# Designing a minibinder for ribosomal protein uL11

The target is large ribosomal subunit protein uL11: MAKKVIKLVKLQIPAGKANPAPPVGPALGQAGVNIMGFCKEFNARTQDQAGMIIPVEITVFEDRSFTFITKTPPAAVLLKKAAGIESGSGEPNKNKVASVKRDQVKEIAETKMPDLNAADVDAAMRMVEGTARSMGITIED

The starting binder is: SEERARRLRRRMRILHERYVRLQRKRGIKLKDIKMDYDSFTLEEMERSIRVYEQLIKKLEEEQ

A model of the two together, with the target as the first chain:
């Protein structure tokens, strides 16, 4: 029987930039995990993805060992970036129409393919388009 | 400075080792993992030190 899971920790961490500062240290310290051990492993695994914010799911076991999986950023995050809603630190879109180009949707879909349960890029694009519409983001050709 | 960076890395190592010992007293044996502290910026180390100090204070109060 595999070790018993006692906690699942979900975080978003810049690739290659995990360190014990918040939010990583407090979340893992409360779980009793080797915080520095996680940071070393996460940074090594994500060093080739610099500039991306990486969703991570950390599984903590009863002996306080851990495993984790990394995911591509959420589609909502990628869409906000493409639409310019999060351009500049803390600058909201004031008078801008929230829109993205279909080519940007394709790029996002290709980025998300490892995490999407889609048969091909066109199916992935439809999933991303659905997310954009739910956020109020218009898709332009 | 390089001197400040060395001092902060030493402090982080000490605090990490203290955290591991306190968890061992609670029955939690954390694996020994070699760390590369040179990859952290000064700001990351300073913030990390504060987190470790808070976690250690909490664990010591539970004794």
């Amino acid at each position: 029987m595999a070790k018993k899971v006692i906690k699942l920790v979900k975080l978003q961490i810049p690739a290659g930039k995990a360190n014990p500062a918040p939010p990583v240290g407090p979340a893992l310290g409360q779980a009793g995990v080797n915080i520095m051990g996680f940071c070393k492993e996460f940074n090594a695994r994500t060093q080739d993805q610099a500039g991306m914010i990486i969703p991570v799911e950390i599984t903590v076991f009863e002996d306080r060992s851990f495993t984790f999986i990394t995911k591509t950023p959420p589609a909502a995050v990628l869409l906000k970036k493409a639409a310019g809603i999060e351009s500049g630190s803390g600058e909201p879109n004031k008078n801008k129409v929230a829109s993205v180009k279909r080519d940007q949707v394709k790029e996002i879909a290709e980025t998300k393919m490892p995490d999407l349960n889609a048969a091909d890029v066109d199916a992935a694009m439809r999933m991303v388009e659905g997310t954009a519409r739910s956020m109020g983001i218009t898709i332009e050709d | 400075s390089e001197e400040r960076a060395r001092r902060l890395r030493r402090r982080m190592r000490i605090l990490h080792e203290r955290y591991v010992r306190l968890q061992r007293k609670r029955g939690i044996k954390l694996k020994d993992i070699k760390m590369d502290y040179d990859s952290f910026t000064l700001e990351e180390m300073e913030r990390s030190i504060r987190v470790y100090e808070q976690l250690i204070k909490k664990l010591e109060e539970e004794q």

Every structure and outcome here is computed, and none is measured.

## The binder's loop and its flanking helices

Where does a binder with L to M at position 30 and I to V at position 33 land relative to the starting design, our first reference? Below it, in the prediction. In the loop, L30 rests against the target's V33 and N34, and I33 against its G37. The variant cannot be placed reliably, so contacts don't explain why such mild replacements lose.

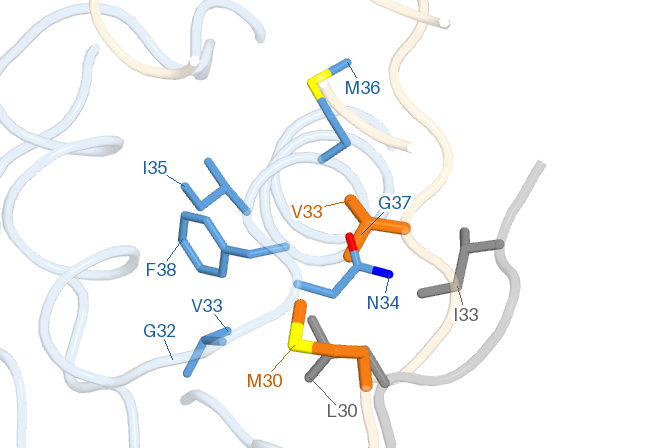
L to M at position 30 and I to V at position 33, overlaid near target V33, N34 and G37, with old side chains gray, new ones orange and target residues blue. Dashes in these pictures mark polar contacts in a single prediction; a bond that most other predictions lack is treated as absent in the text.

How does binding shift with M to G at position 12, H to Y at position 16 and V to S at position 51? It is predicted to shift downward, with no dependable pose. Binder M12 and H16 touch target M36, while V51 sits on a proline-rich patch spanning target P20 to P26. Glycine and serine probably offer too little nonpolar surface.

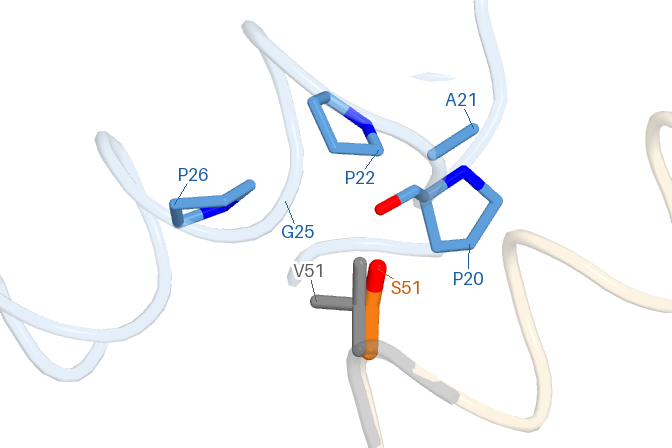
V to S at position 51, overlaid near target P20, P22 and P26.

Do L to A at position 30, V to L at position 51 and L to I at position 55 improve or spoil binding? They are expected to spoil it. Alanine shortens the side chain facing target V33 and N34, and the others reshape those facing the prolines and target G29. Poorer fit is plausible, though the new placement is uncertain.

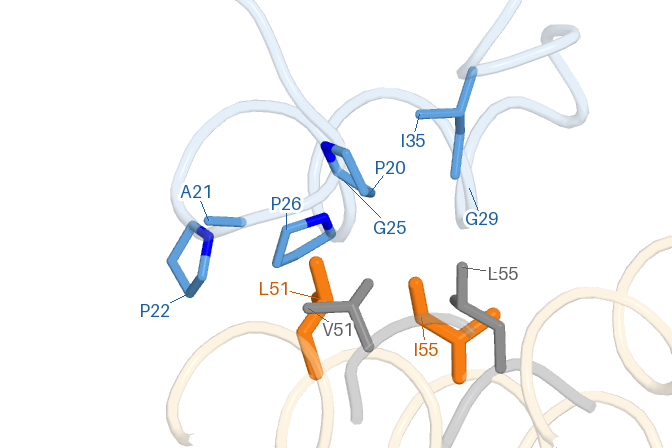
V to L at position 51 and L to I at position 55, near target P26 and G29.

Where do Q to W at position 23, I to V at position 28 and Y to V at position 37 leave the design? Below the reference in predicted binding. Originally, Q23 grazes target G29 and G32, I28 meets target R64, and Y37 leans on target M36. The new contacts are unresolved, and no single replacement can be blamed.

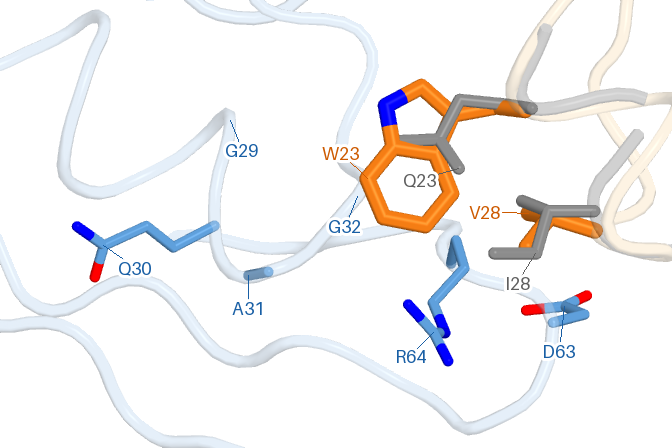
Q to W at position 23 and I to V at position 28, overlaid near target G32 and R64.

Does binding shift with M to K at position 35, R to L at position 47 and V to D at position 51? Modelled binding drops, and the pose becomes unreliable. Binder M35 lies against target M36 and K40, and R47 against target A21. Likely costs are a positive charge near that lysine and a carboxylate on the nonpolar proline patch.

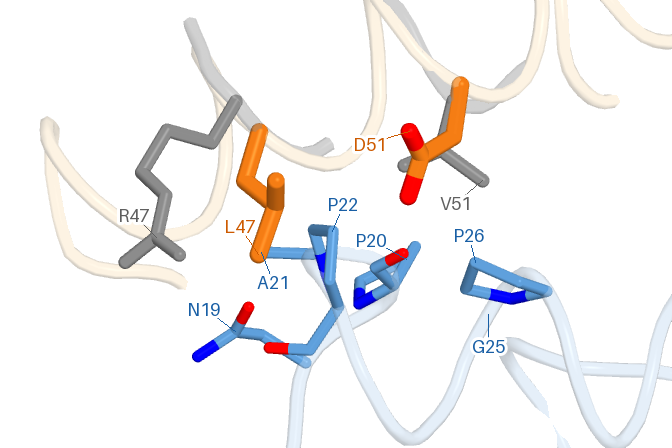
V to D at position 51 and R to L at position 47, overlaid near target A21 and P22.

Do M to V at position 12 and Y to I at position 19 help or hurt? They hurt predicted binding, leaving no clear placement. Binder Y19 hydrogen-bonds to the backbone of target G29 and V33, which an isoleucine side chain cannot do. Valine may also fall short of target M36.

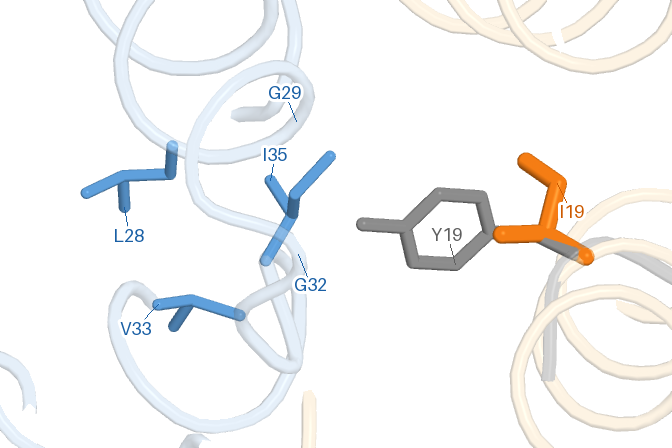
Y to I at position 19, overlaid near target G29 and V33.

How does a trial of L to P at position 30 and F to Y at position 40 rank? Below the reference, with an uncertain computed pose. Binder F40 touches target N19, P20 and M36, where an added hydroxyl might be hard to bury. Proline could also distort the loop beside target N34.

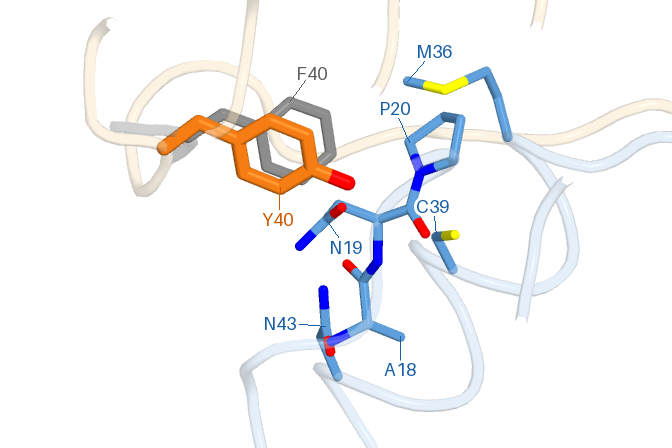
F to Y at position 40, overlaid near target N19, P20 and M36.

Which way does binding move with Y to E at position 37 and R to D at position 47? Downward, by prediction. The original side chains contact target M36 and A21, respectively. No trustworthy pose emerges, but acidic groups seem poor partners for these nonpolar residues.

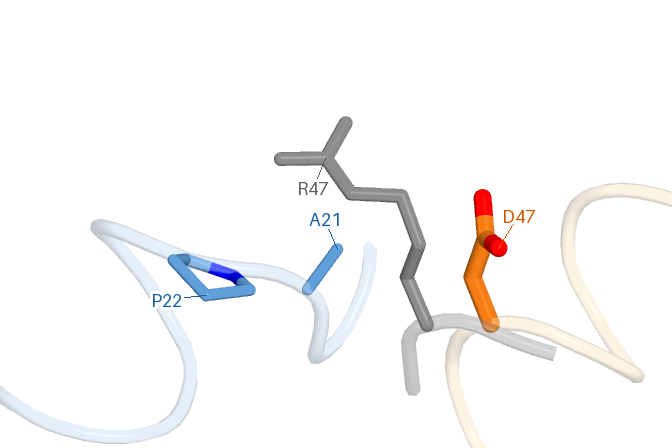
R to D at position 47, near target A21 and P22.

Do L to Y at position 30 and K to Y at position 34 strengthen or weaken binding? They are predicted to weaken it, and the new contacts are unclear. Binder K34 hydrogen-bonds to target K40 through its backbone, which tyrosine could also do, so the trouble may be fitting bulky rings into the loop.

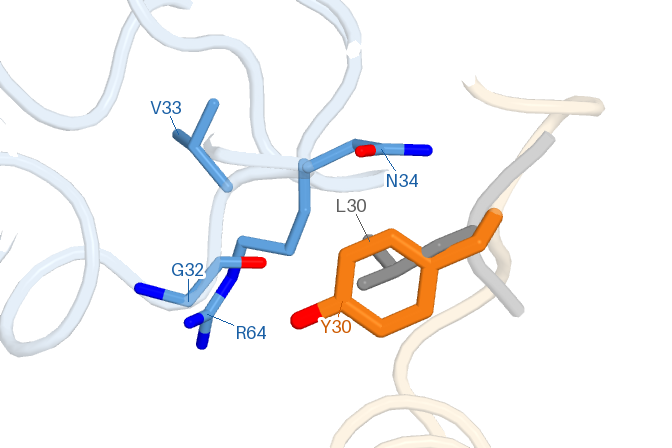
L to Y at position 30, overlaid near target V33 and N34.

## Around target M36, N19 and R64

Where does the design land with R to F at position 13, L to M at position 30 and I to V at position 33? Above the reference in the prediction, and it takes over that role. Binder M30 keeps the contacts with target V33 and N34, while binder V33 reaches target M36 and K40 as well as G37. Binder M35 gains target C39, though F40 loses target M36 and V51 loses target P20.

Only F13 separates this from the first trial, so it makes the difference in this background. It has no steady target contact here, leaving the reason unexplained.

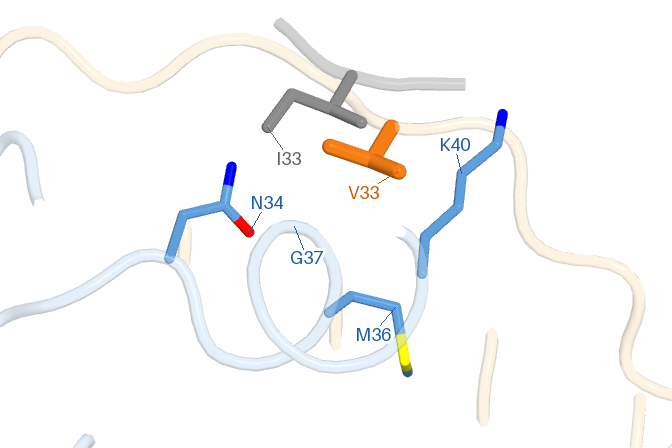
I to V at position 33, near target M36, G37 and K40.

How does binding respond to K to R at position 31 and E to L at position 44? It is predicted to fall sharply, with no reliable pose. Binder K31 bonds to target N34 through its backbone, which arginine retains. Binder E44 touches target N19 and lies near target K17, so losing its negative charge may matter, though the trial cannot separate the replacements.

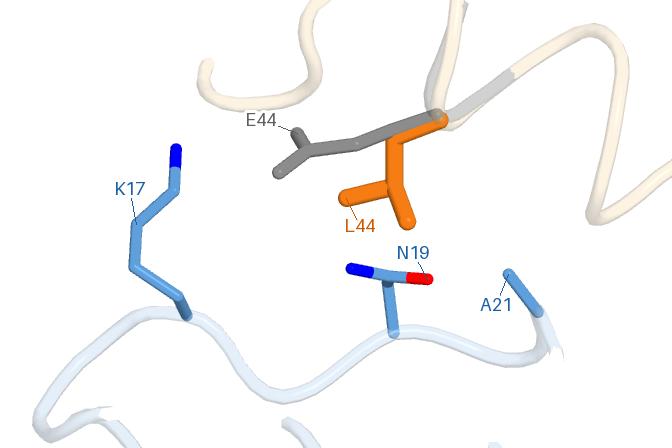
E to L at position 44, overlaid near target K17 and N19.

Do H to D at position 16, Q to W at position 23 and I to V at position 28 improve or spoil binding? They improve it in the model, and all are kept. Binder D16 and V28 preserve contacts with target M36 and R64, respectively. W23 settles onto target G32, which glutamine only brushed; glycine leaves backbone exposed for a flat ring to cover. Yet W23 and V28 also appeared in an earlier losing trial, so context matters.

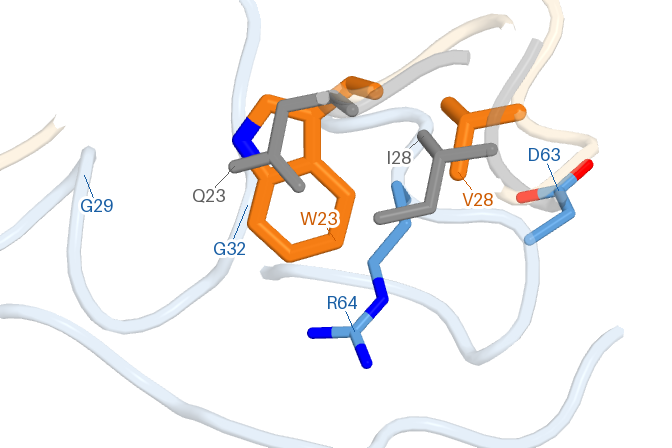
I to V at position 28 and Q to W at position 23, near target G32 and R64.

Where do V to L at position 28, F to Q at position 40 and Y to K at position 52 put the design? Far below the reference, without a credible predicted pose. Binder V28 touches target R64, F40 meets target N19, and Y52 covers target P20 and M36. Trading both rings for flexible polar chains probably removes useful packing.

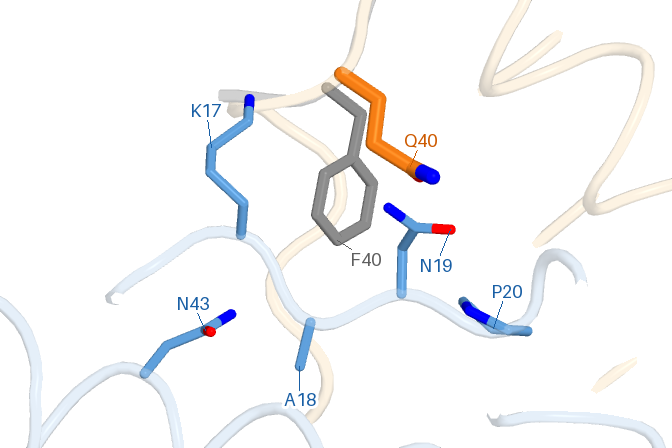
F to Q at position 40, overlaid near target N19 and P20.

Does binding shift with E to A at position 3 and Y to V at position 37? It is predicted to shift upward, giving a new reference. Position 3 has no lasting target contact before or after. V37 gives up tyrosine's contact with target M36 while binder F13 gains one, so one ring may be standing in for another. Binder E44 loses target N19 and a salt bridge to target K17, and R47 loses target A21, so contacts explain the gain only partly.

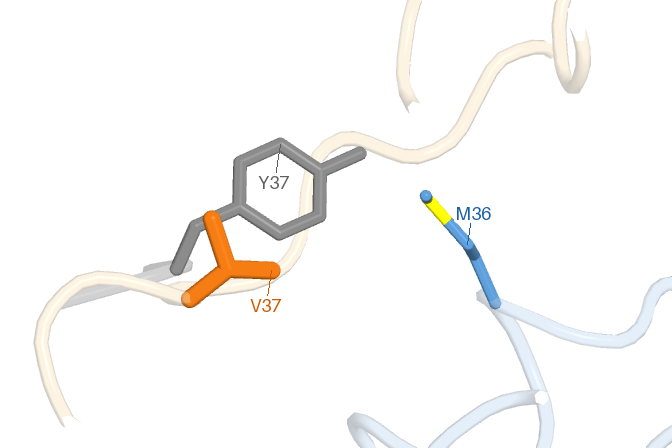
Y to V at position 37, near target M36.

## The proline patch and the loop

Do K to R at position 34, R to N at position 47 and L to Y at position 55 help or hurt? They hurt predicted binding badly, and the placement is uncertain. Binder K34 only skims target K40, while R47 rests on target P22 and L55 on target G29. Asparagine may be too short for the proline, and tyrosine too large beside the glycine.

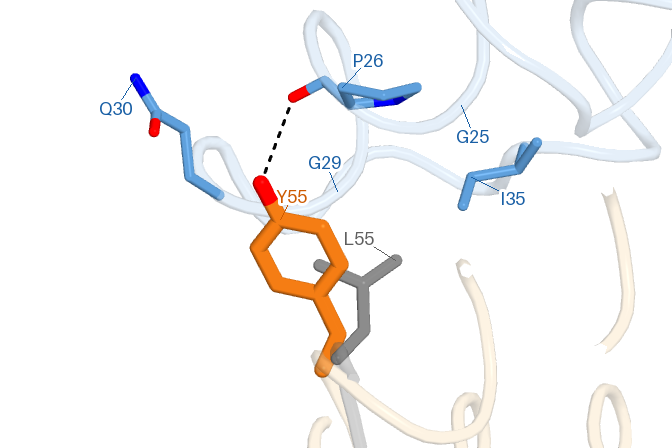
L to Y at position 55, near target P26 and G29.

How does a variant with K to E at position 31 and F to M at position 40 rank? Above the reference in the prediction, so both replacements carry forward. Binder E31 keeps the backbone hydrogen bond to target N34 despite the reversed charge. M40 still touches target N19, and binder M35 now reaches target N19 and P20. A slimmer neighbor may give it room, though neither replacement is tested alone.

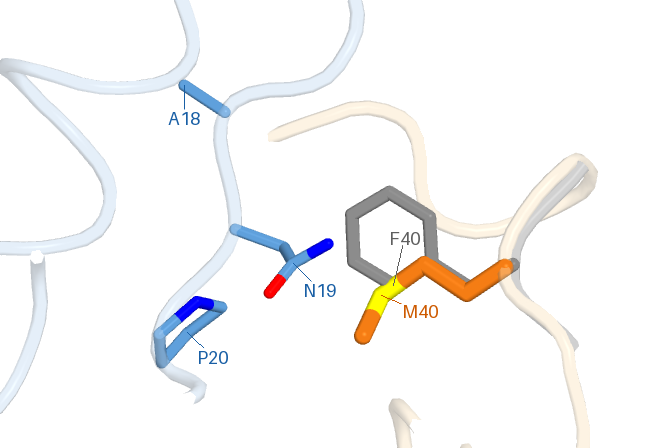
F to M at position 40, near target N19 and P20.

Which way does binding move with F to G at position 13 and M to Q at position 40? Steeply downward, as modelled. Glycine loses the ring's contact with target M36 and may loosen the first helix. Q40 still meets target N19, but binder M35 loses target P20 and W23 loses target R64. Both trials with Q40 fare badly, each with other possible causes.

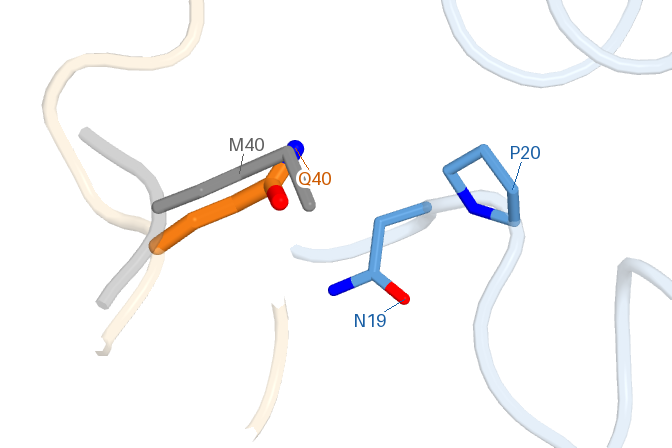
M to Q at position 40, near target N19 and P20.

Do M to L at position 30 and V to I at position 33, which restore the starting residues, improve or spoil binding? They are predicted to spoil it severely. L30 only grazes target G32, N34 and R64, whereas methionine sat against target V33 and N34. I33 keeps target G37, and binder Y52 regains target M36. Looser packing at position 30 is a plausible cause in this background, although the starting design preferred L30 with I33.

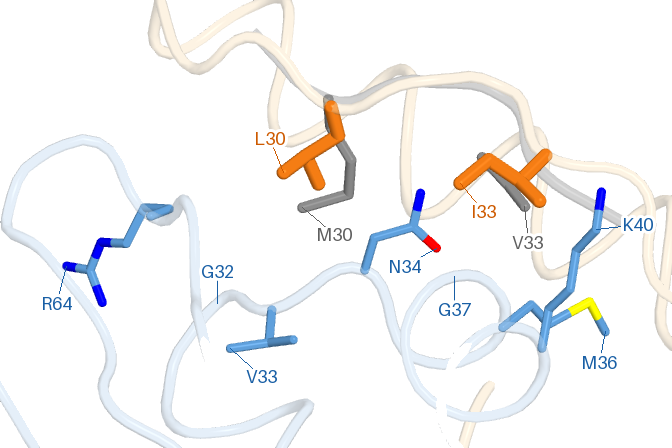
V to I at position 33 and M to L at position 30, near target V33, N34 and G37.

Where does the design land with F to A at position 13, V to F at position 28 and S to P at position 48? Far below the reference, with no dependable computed pose. Binder S48 touches target P20 and hydrogen-bonds to the backbone of target A21. Proline lacks its hydroxyl and can bend the helix. Alanine also removes the ring beside target M36, and phenylalanine may crowd target R64.

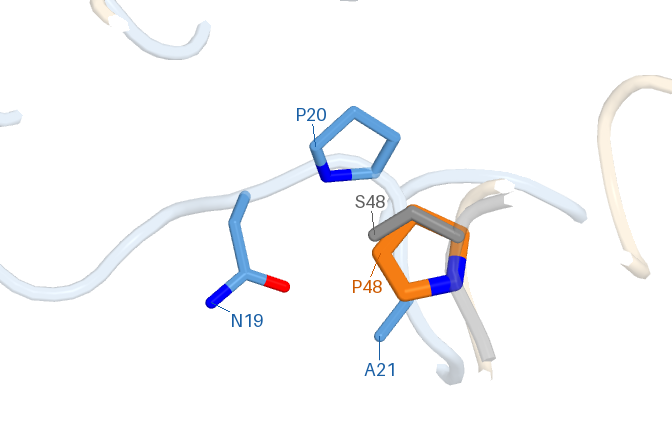
S to P at position 48, overlaid near target P20 and A21.

## The whole interface

The best design is the reference that acquired E31 and M40. It is predicted to bind far better than the start, with a confidently modelled interface.

Its sequence is: SEARARRLRRRMFILDERYVRLWRKRGVKMEDVKMDVDSMTLEEMERSIRVYEQLIKKLEEEQ

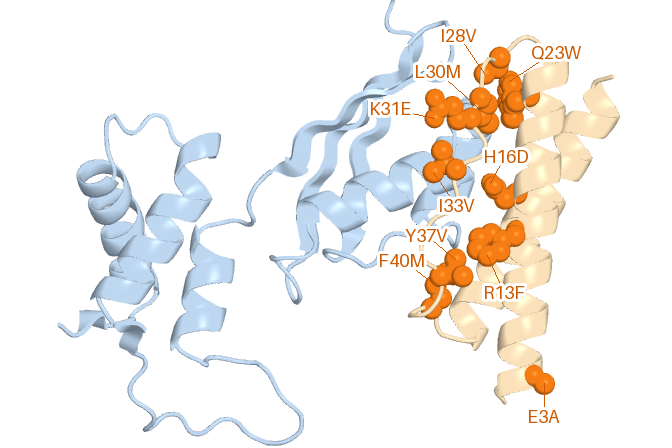
The final complex, with the target pale blue, the binder pale orange and side chains that differ from the start as orange spheres.

The predictions favor nonpolar cover for target M36, supplied by binder F13 and M35, with D16 alongside. In the loop, they favor flexible methionines at positions 30, 35 and 40 and compact valines at 28 and 33, while W23 on the first helix covers target G32 and R64. Binder R47, V51, Y52 and L55 line the proline patch and target G29. Hydrogen bonds come from the binder's Y19 and S48 and its backbone at position 31.

They disfavor acidic residues facing the prolines, very small residues at position 13, glutamine at 40, proline at 30 or 48, and aromatic rings at 28, 30 or 55. Nearly all these preferences come from combined replacements, so they may depend on the surrounding sequence.